User: Which surface of the target does this minibinder cover?

The target, a nucleotidyltransferase domain-containing protein from a Latescibacteria bacterium: MNKELKEIVEHRRIALAYLFGSRVKGKVGDLSDYDVAVLVDGGVPYQFKYQLAYELRKALNTERVDLVILNSAPIELAYNIISTGRLIYQRSVYDRVEFEANTMSKYFDYLPVLRKQREEILKESNYERRIQRGREALRQAERMLREIRTSKGKKT

The starting binder: DDEDIRRAIDLLGEQIDDFASRFGRVVESADPDDPDSLDDVVEFGRMLMHMFRRYFDLAEEMA

Predicted starting complex, target first:
């Protein structure tokens, strides 16, 4: 891990940092954009985002750094980052587990709203394909729950 | 850091138990003719699998 980045995350009281967007996909090209998301321990001072972005641009040797503050990010964005992003720093494993578990719990509570929006985004999907995929997922779920119950005495 | 990993495993285990109960409820209330309810099964299953993957990764680090 870059030594400059470690100093920045410790100095700025960063609990977690994720890389997301094109960098996570392993895309290598002329656009060397870094999409960085951070969870801050404590309050977020005035100018914090600006100052951190400046430091990150210097440490990553690029002007193209986009910064997200997870403490106030919309739940859709936070969930996308924890599920598809790459963790690049954690102060502790507990910090990561706590944040991600809380994020998933909030996202679960928001699913009815997101489902309406997802249907519009997935408009190319037809009704029958959704039904077929969903029924297959339901059968797999029933098998998994059955297997858990029948292998209760076996912990492997 | 083994203490940190152990605390994380304990927390995740508790969360997995809660989410598994929710998953069972989602499966029980799923309607095979309602795509919205089936989409819930798909999405919640992905969340639970994500938590299991995390849990097993941590367990391997402790071993």

Reply: Its two helices cover a helical surface running from the target's V93, Y94 and V97, past M104, Y107 and F108, to L138 and L145. Charged target residues such as E100, R115 and R130 border this largely hydrophobic strip. Every target residue discussed is numbered 79 or higher, so lower numbers belong to the binder. All structures and binding effects here are predicted by computation, not measured in a laboratory.

User: With the starting binder as the baseline, what about R to Y at position 22, D to Y at position 36 and M to W at position 47?

Reply: This mutant is predicted to bind worse, and its placement is uncertain. In the baseline, R22 and D36 form salt bridges with the target's D109 and R130, while M47 nestles among Y79, M104, Y107 and F108. Lost charges or added bulk could each be responsible.

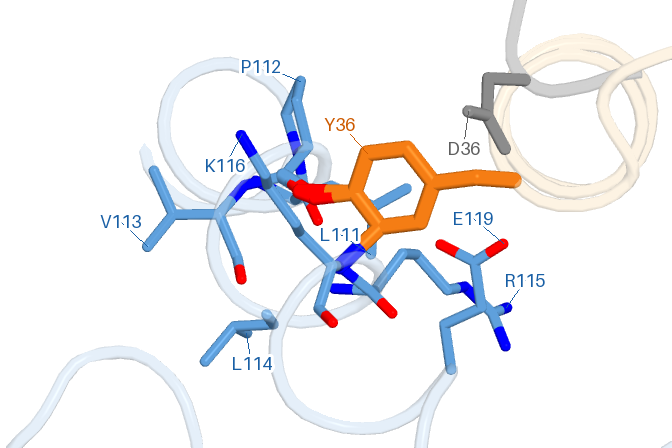
D to Y at position 36 near the target's R115 and E119, with the old side chain gray, the new one orange and target residues blue. Dashes in these pictures mark polar contacts in a single prediction; a bond that most other predictions lack is treated as absent in the text.

User: What does H to N at position 50 do?

Reply: It is predicted to be neutral. H50 rests against the target's M104, whereas asparagine finds no lasting partner, and D4 loses some contact with V93 and Y94. The histidine's contact seems dispensable, and the baseline stays.

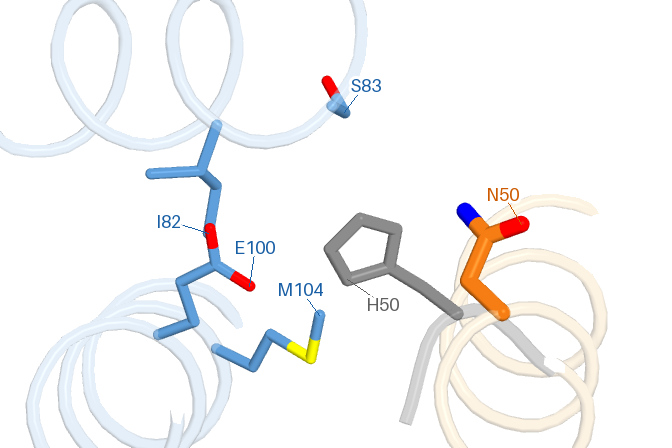
H to N at position 50 beside the target's E100 and M104.

User: How about V to S at position 26, L to P at position 38 and R to K at position 54?

Reply: Predicted affinity falls, with no reliable binding arrangement. V26 only grazes the target's F108, L38 lies against I131, G134 and L138, and R54 pairs with E100. Proline inside a helix is a plausible culprit, since it interrupts backbone hydrogen bonding, but its effect is not isolated.

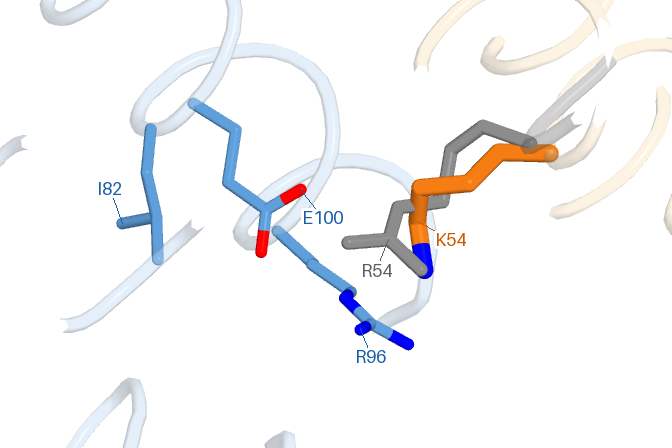
R to K at position 54, laid onto the earlier pose, with the target's I82, R96 and E100.

User: And L to I at position 11?

Reply: The mutation is predicted to be deleterious. L11 fits against the target's Y94, V97 and E98, and the mutant cannot be placed with confidence. Isoleucine is just as hydrophobic but branches next to the backbone, which may suit this helical site poorly.

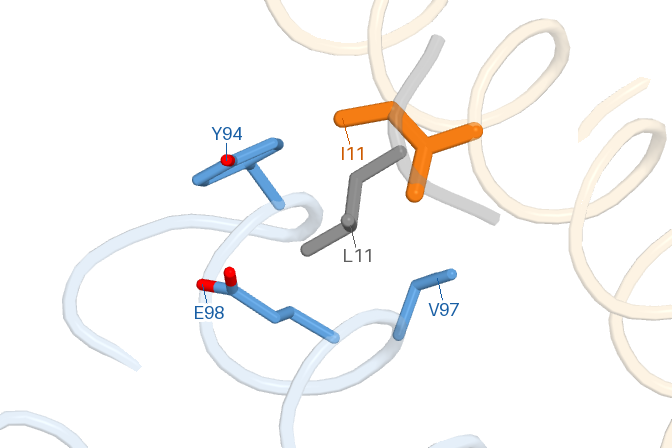
L to I at position 11 facing the target's Y94, V97 and E98.

User: What happens with D to E at position 39?

Reply: Predicted affinity is about unchanged, so the baseline stands. The longer glutamate keeps the salt bridge to the target's R130 and also reaches R118, while D4 loses its hydrogen bond to the Y94 backbone. An extra charge pair need not bring a net gain.

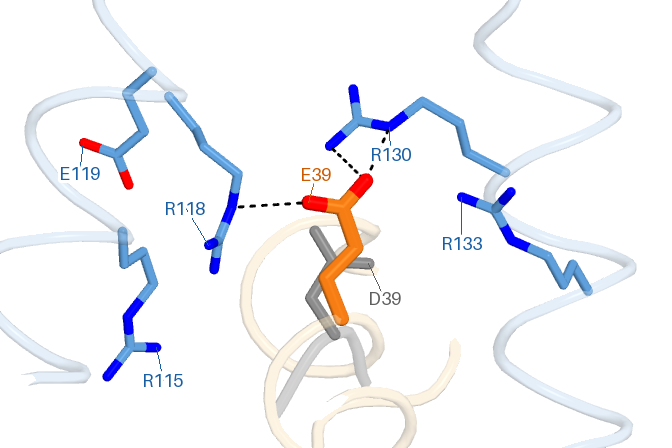
D to E at position 39 among the target's R118, R130 and R133.

User: What about R to Y at position 22 on its own?

Reply: It is predicted to destabilize the complex, and the pose becomes doubtful. R22 leans on the target's F108 and pairs with D109. Tyrosine cannot form that salt bridge, and its rigid ring may fit badly. This mutation could therefore explain the first mutant's result, though its companions there may also hurt.

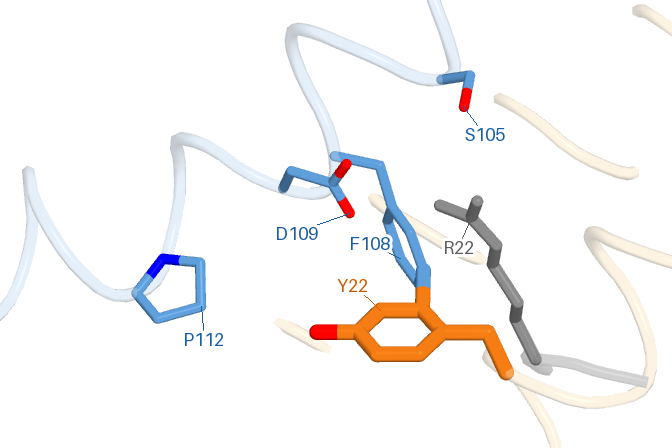
R to Y at position 22 near the target's F108 and D109.

User: How does F to N at position 19 fare?

Reply: It comes out level in the prediction and is not kept. F19 covers the target's M104 and S105, whereas asparagine just brushes S105; elsewhere, V27 gains contact with E142. The aromatic ring does not appear essential in this baseline.

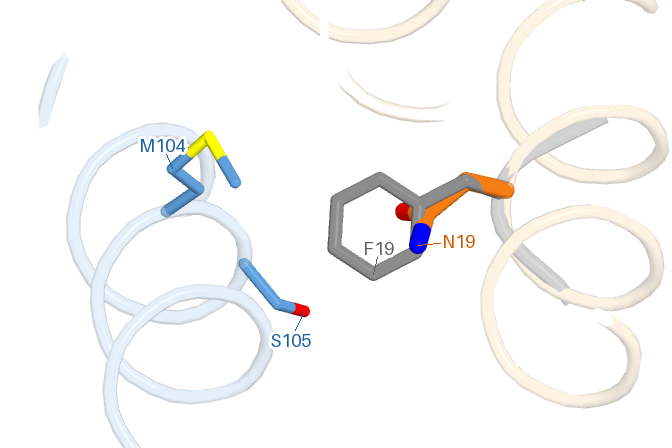
F to N at position 19 next to the target's M104 and S105.

User: And F to V at position 44?

Reply: Predicted affinity rises, and this mutant becomes the baseline. Valine still touches the target's F108, as phenylalanine does. In addition, E43 now meets Y107 and H50 hydrogen-bonds to E100, suggesting that the smaller side chain lets the second helix settle more snugly.

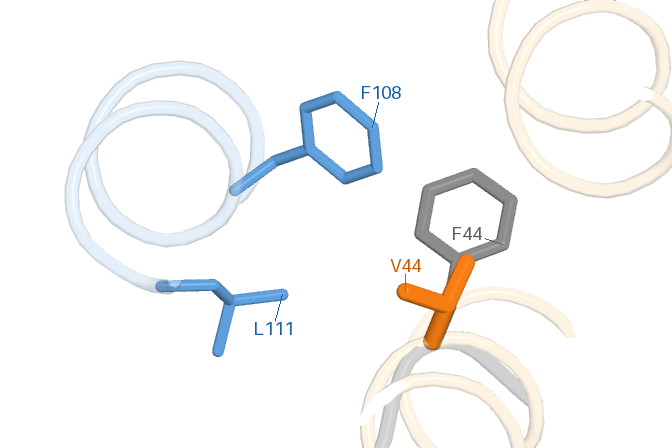
F to V at position 44 with the target's F108 and L111.

User: What does R to W at position 7 do?

Reply: It is predicted to be strongly deleterious, leaving no dependable pose. R7 lies along the target's Y94. Arginine offers a flexible stem with a water-friendly tip, and a broad, rigid indole may be unable to fill that role.

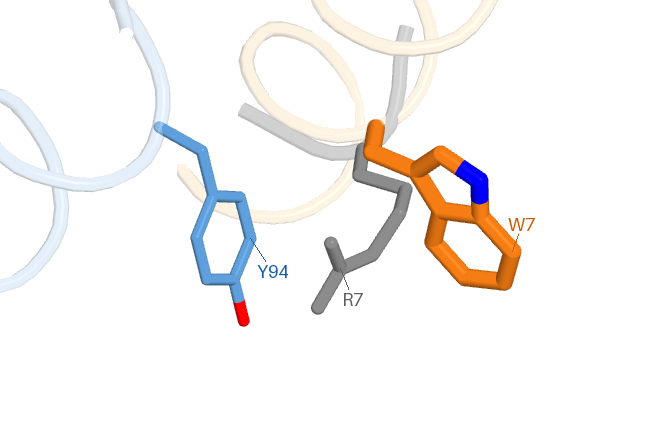
R to W at position 7 beside the target's Y94.

User: What about V to S at position 27, M to R at position 47 and M to I at position 51?

Reply: The mutant comes out far behind in the prediction, with an unresolved docking position. V27 contacts the target's A141 and L145, M47 sits in the cluster around Y107, and M51 touches M104. Putting polar or charged groups at hydrophobic contacts is probably costly, though no single mutation can be blamed.

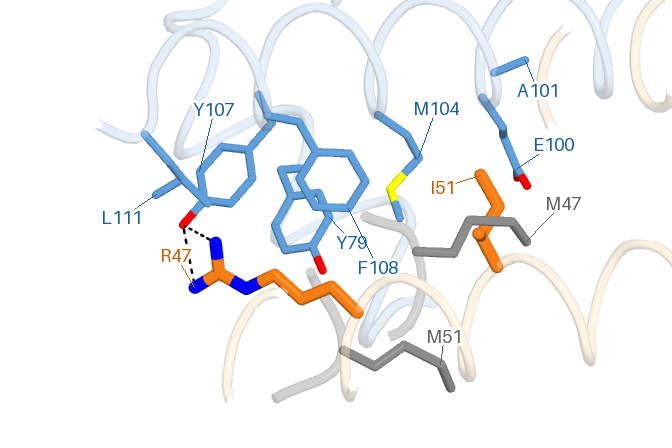
M to R at position 47 and M to I at position 51 near the target's Y79, M104, Y107 and F108.

User: And L to F at position 58?

Reply: Predicted affinity falls sharply, and the mutant's placement is unreliable. L58 meets the target's V93 at one end of the interface, where there may be too little room for a ring.

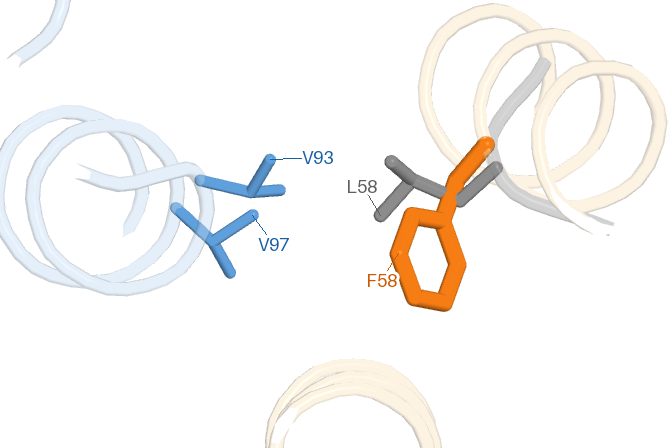
L to F at position 58, laid onto the earlier pose, with the target's V93 and V97.

User: How about F to V at position 19?

Reply: This mutant is predicted to bind worse, without a trustworthy pose. In the current baseline, F19 touches the target's F108 as well as M104 and S105. Asparagine is tolerated here in the starting binder, so losing the ring is an incomplete explanation; valine's branching or the changed baseline may matter.

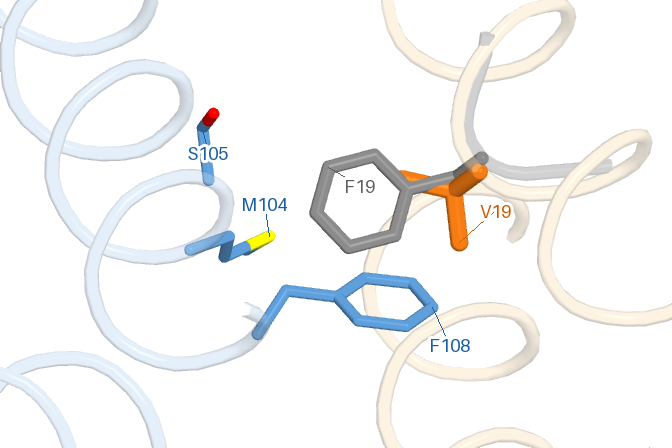
F to V at position 19 facing the target's M104, S105 and F108.

User: What happens with D to M at position 4?

Reply: It is predicted to destabilize the complex, and the geometry is uncertain. D4 touches the target's S92 and V93 and hydrogen-bonds to the backbone of V93 and Y94. Methionine is a poor hydrogen-bond acceptor and may offer nothing in exchange.

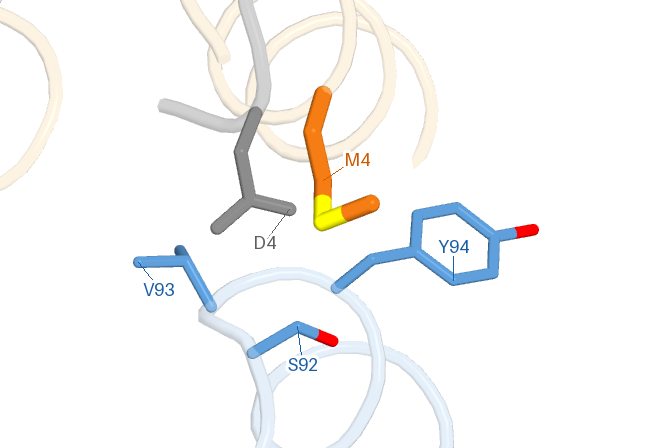
D to M at position 4 near the target's S92, V93 and Y94.

User: And L to Y at position 11?

Reply: The mutation is predicted to be beneficial and joins the baseline. Tyrosine keeps leucine's contacts with the target's Y94, V97 and E98 and adds a hydrogen bond to N102. A8 also reaches Y94, while R54 loses contact with R96. Set against isoleucine, this suggests that the site rewards reach and shape beyond hydrophobicity alone.

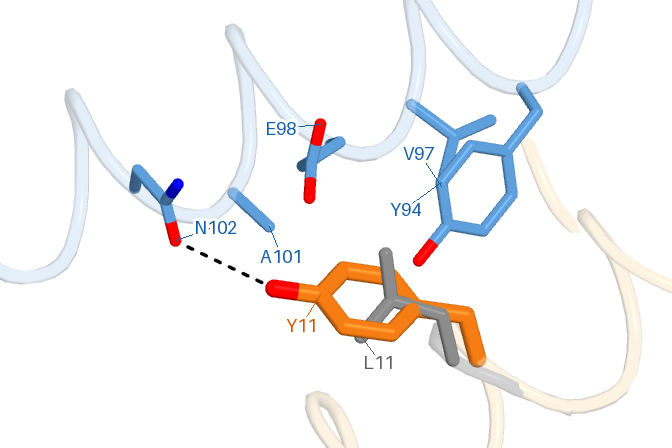
L to Y at position 11 with the target's Y94, V97, E98 and N102.

User: What about D to E at position 39, R to Q at position 54 and E to L at position 61?

Reply: The mutant comes out ahead in the prediction, and all three mutations are carried forward. In the outgoing baseline, D39 pairs with the target's R118, R130 and R133; glutamate retains only R133. Q54 replaces arginine's salt bridge to E100 with a hydrogen bond and removes a positive charge near R96. Position 61 makes no lasting target contact either way, and F19, V27 and P32 each lose some contact. Relief of repulsion may help, but the credit belongs to the combination.

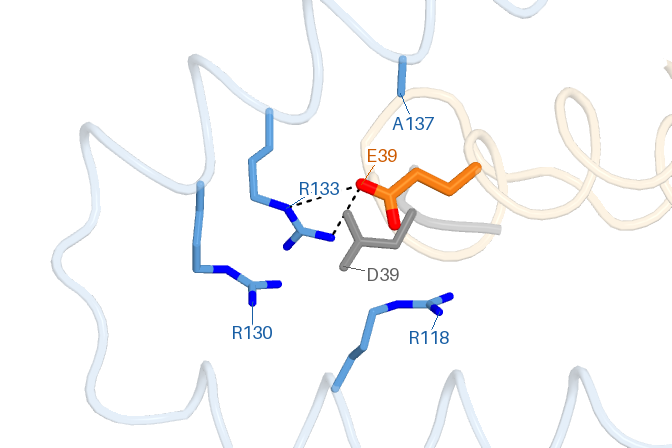
D to E at position 39 near the target's R118, R130 and R133.

User: How does P to E at position 32 fare?

Reply: It is predicted to be neutral and is left out. P32, in the binder's loop, has no steady partner, whereas the E32 backbone hydrogen-bonds to the target's R135. E28 and D33 gain salt bridges with R149 and R135, and A30 meets L138. Such peripheral contacts may be too exposed to add much.

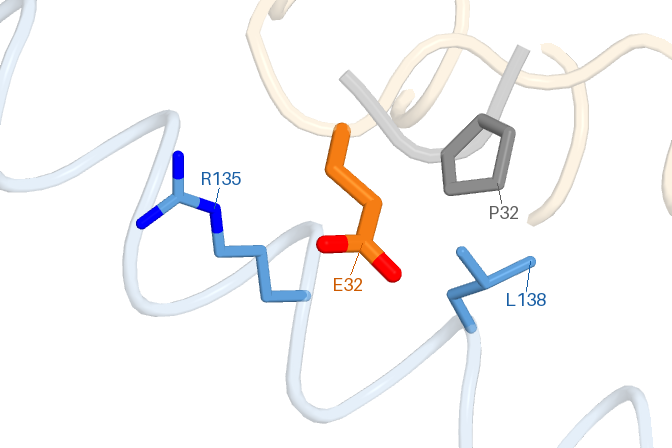
P to E at position 32 beside the target's R135 and L138.

User: And P to E at position 32 with H to T at position 50 and L to A at position 58?

Reply: Predicted affinity holds about steady, as does the baseline. The loop again engages the target's R135. T50 keeps histidine's contact with M104 but not its hydrogen bond to E100, and A58 no longer reaches V93. In this combination, position 58 tolerates shrinking, consistent with phenylalanine being too bulky.

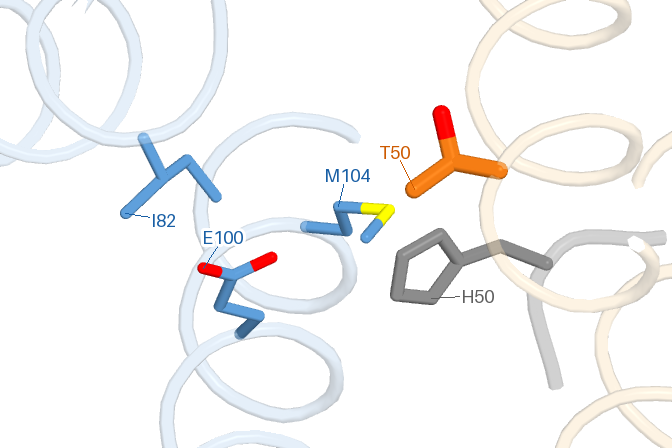
H to T at position 50 with the target's I82, E100 and M104.

User: What about D to W at position 4, R to N at position 22 and E to I at position 43?

Reply: Together they are predicted to be neutral and are not adopted. W4 gives up the backbone hydrogen bonds but rests against the target's Y94. N22 loses arginine's hydrogen bond to S105 and hardly reaches F108. I43 trades contacts with Y79 and Y107 for F108, keeping L111. New hydrophobic contacts may offset the losses, so neither D4 nor R22 seems irreplaceable.

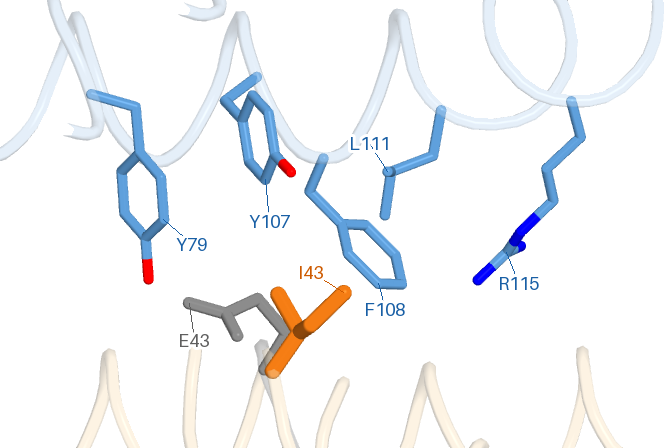
E to I at position 43 among the target's Y79, Y107, F108 and L111.

User: Which design is best overall, and what does this target want?

Reply: The best is the current baseline, carrying Y11, E39, V44, Q54 and L61. It is predicted to bind far better than the start, with a confidently modelled interface.

Its sequence: DDEDIRRAIDYLGEQIDDFASRFGRVVESADPDDPDSLEDVVEVGRMLMHMFRQYFDLAELMA

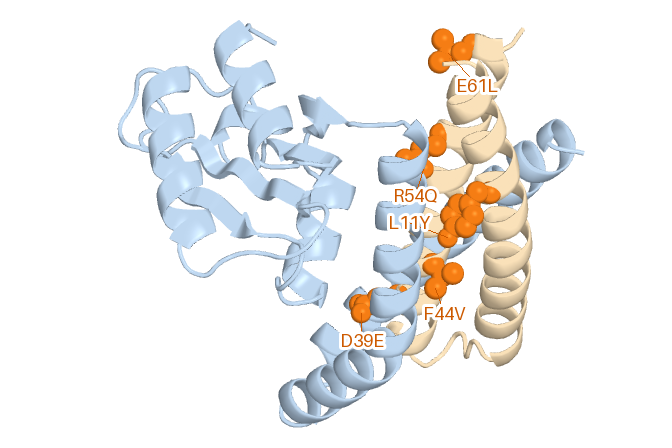
The final complex, with the target pale blue, the binder pale orange and side chains that differ from the start as orange spheres.

The predictions favor a hydrophobic center, with binder M47 and M51 against the target's M104 and a compact valine at position 44 beside F108. They favor tyrosine at position 11 across Y94, V97 and E98, although its bond to N102 is absent from the final model. Binder F23, V27 and L38 cover L145 and L138. Around these, the favored design uses polar partners: D4 for the backbone of V93 and Y94, R22 for S105, E39 for R133, E43 for Y79, and H50 and Q54 for E100.

The predictions disfavor tryptophan at position 7, phenylalanine at 58, tyrosine at 22, methionine at 4, isoleucine at 11 and valine at 19. Proline within a helix and charge in the hydrophobic center are suspect, though seen only in combinations. Extra peripheral salt bridges bring little predicted gain.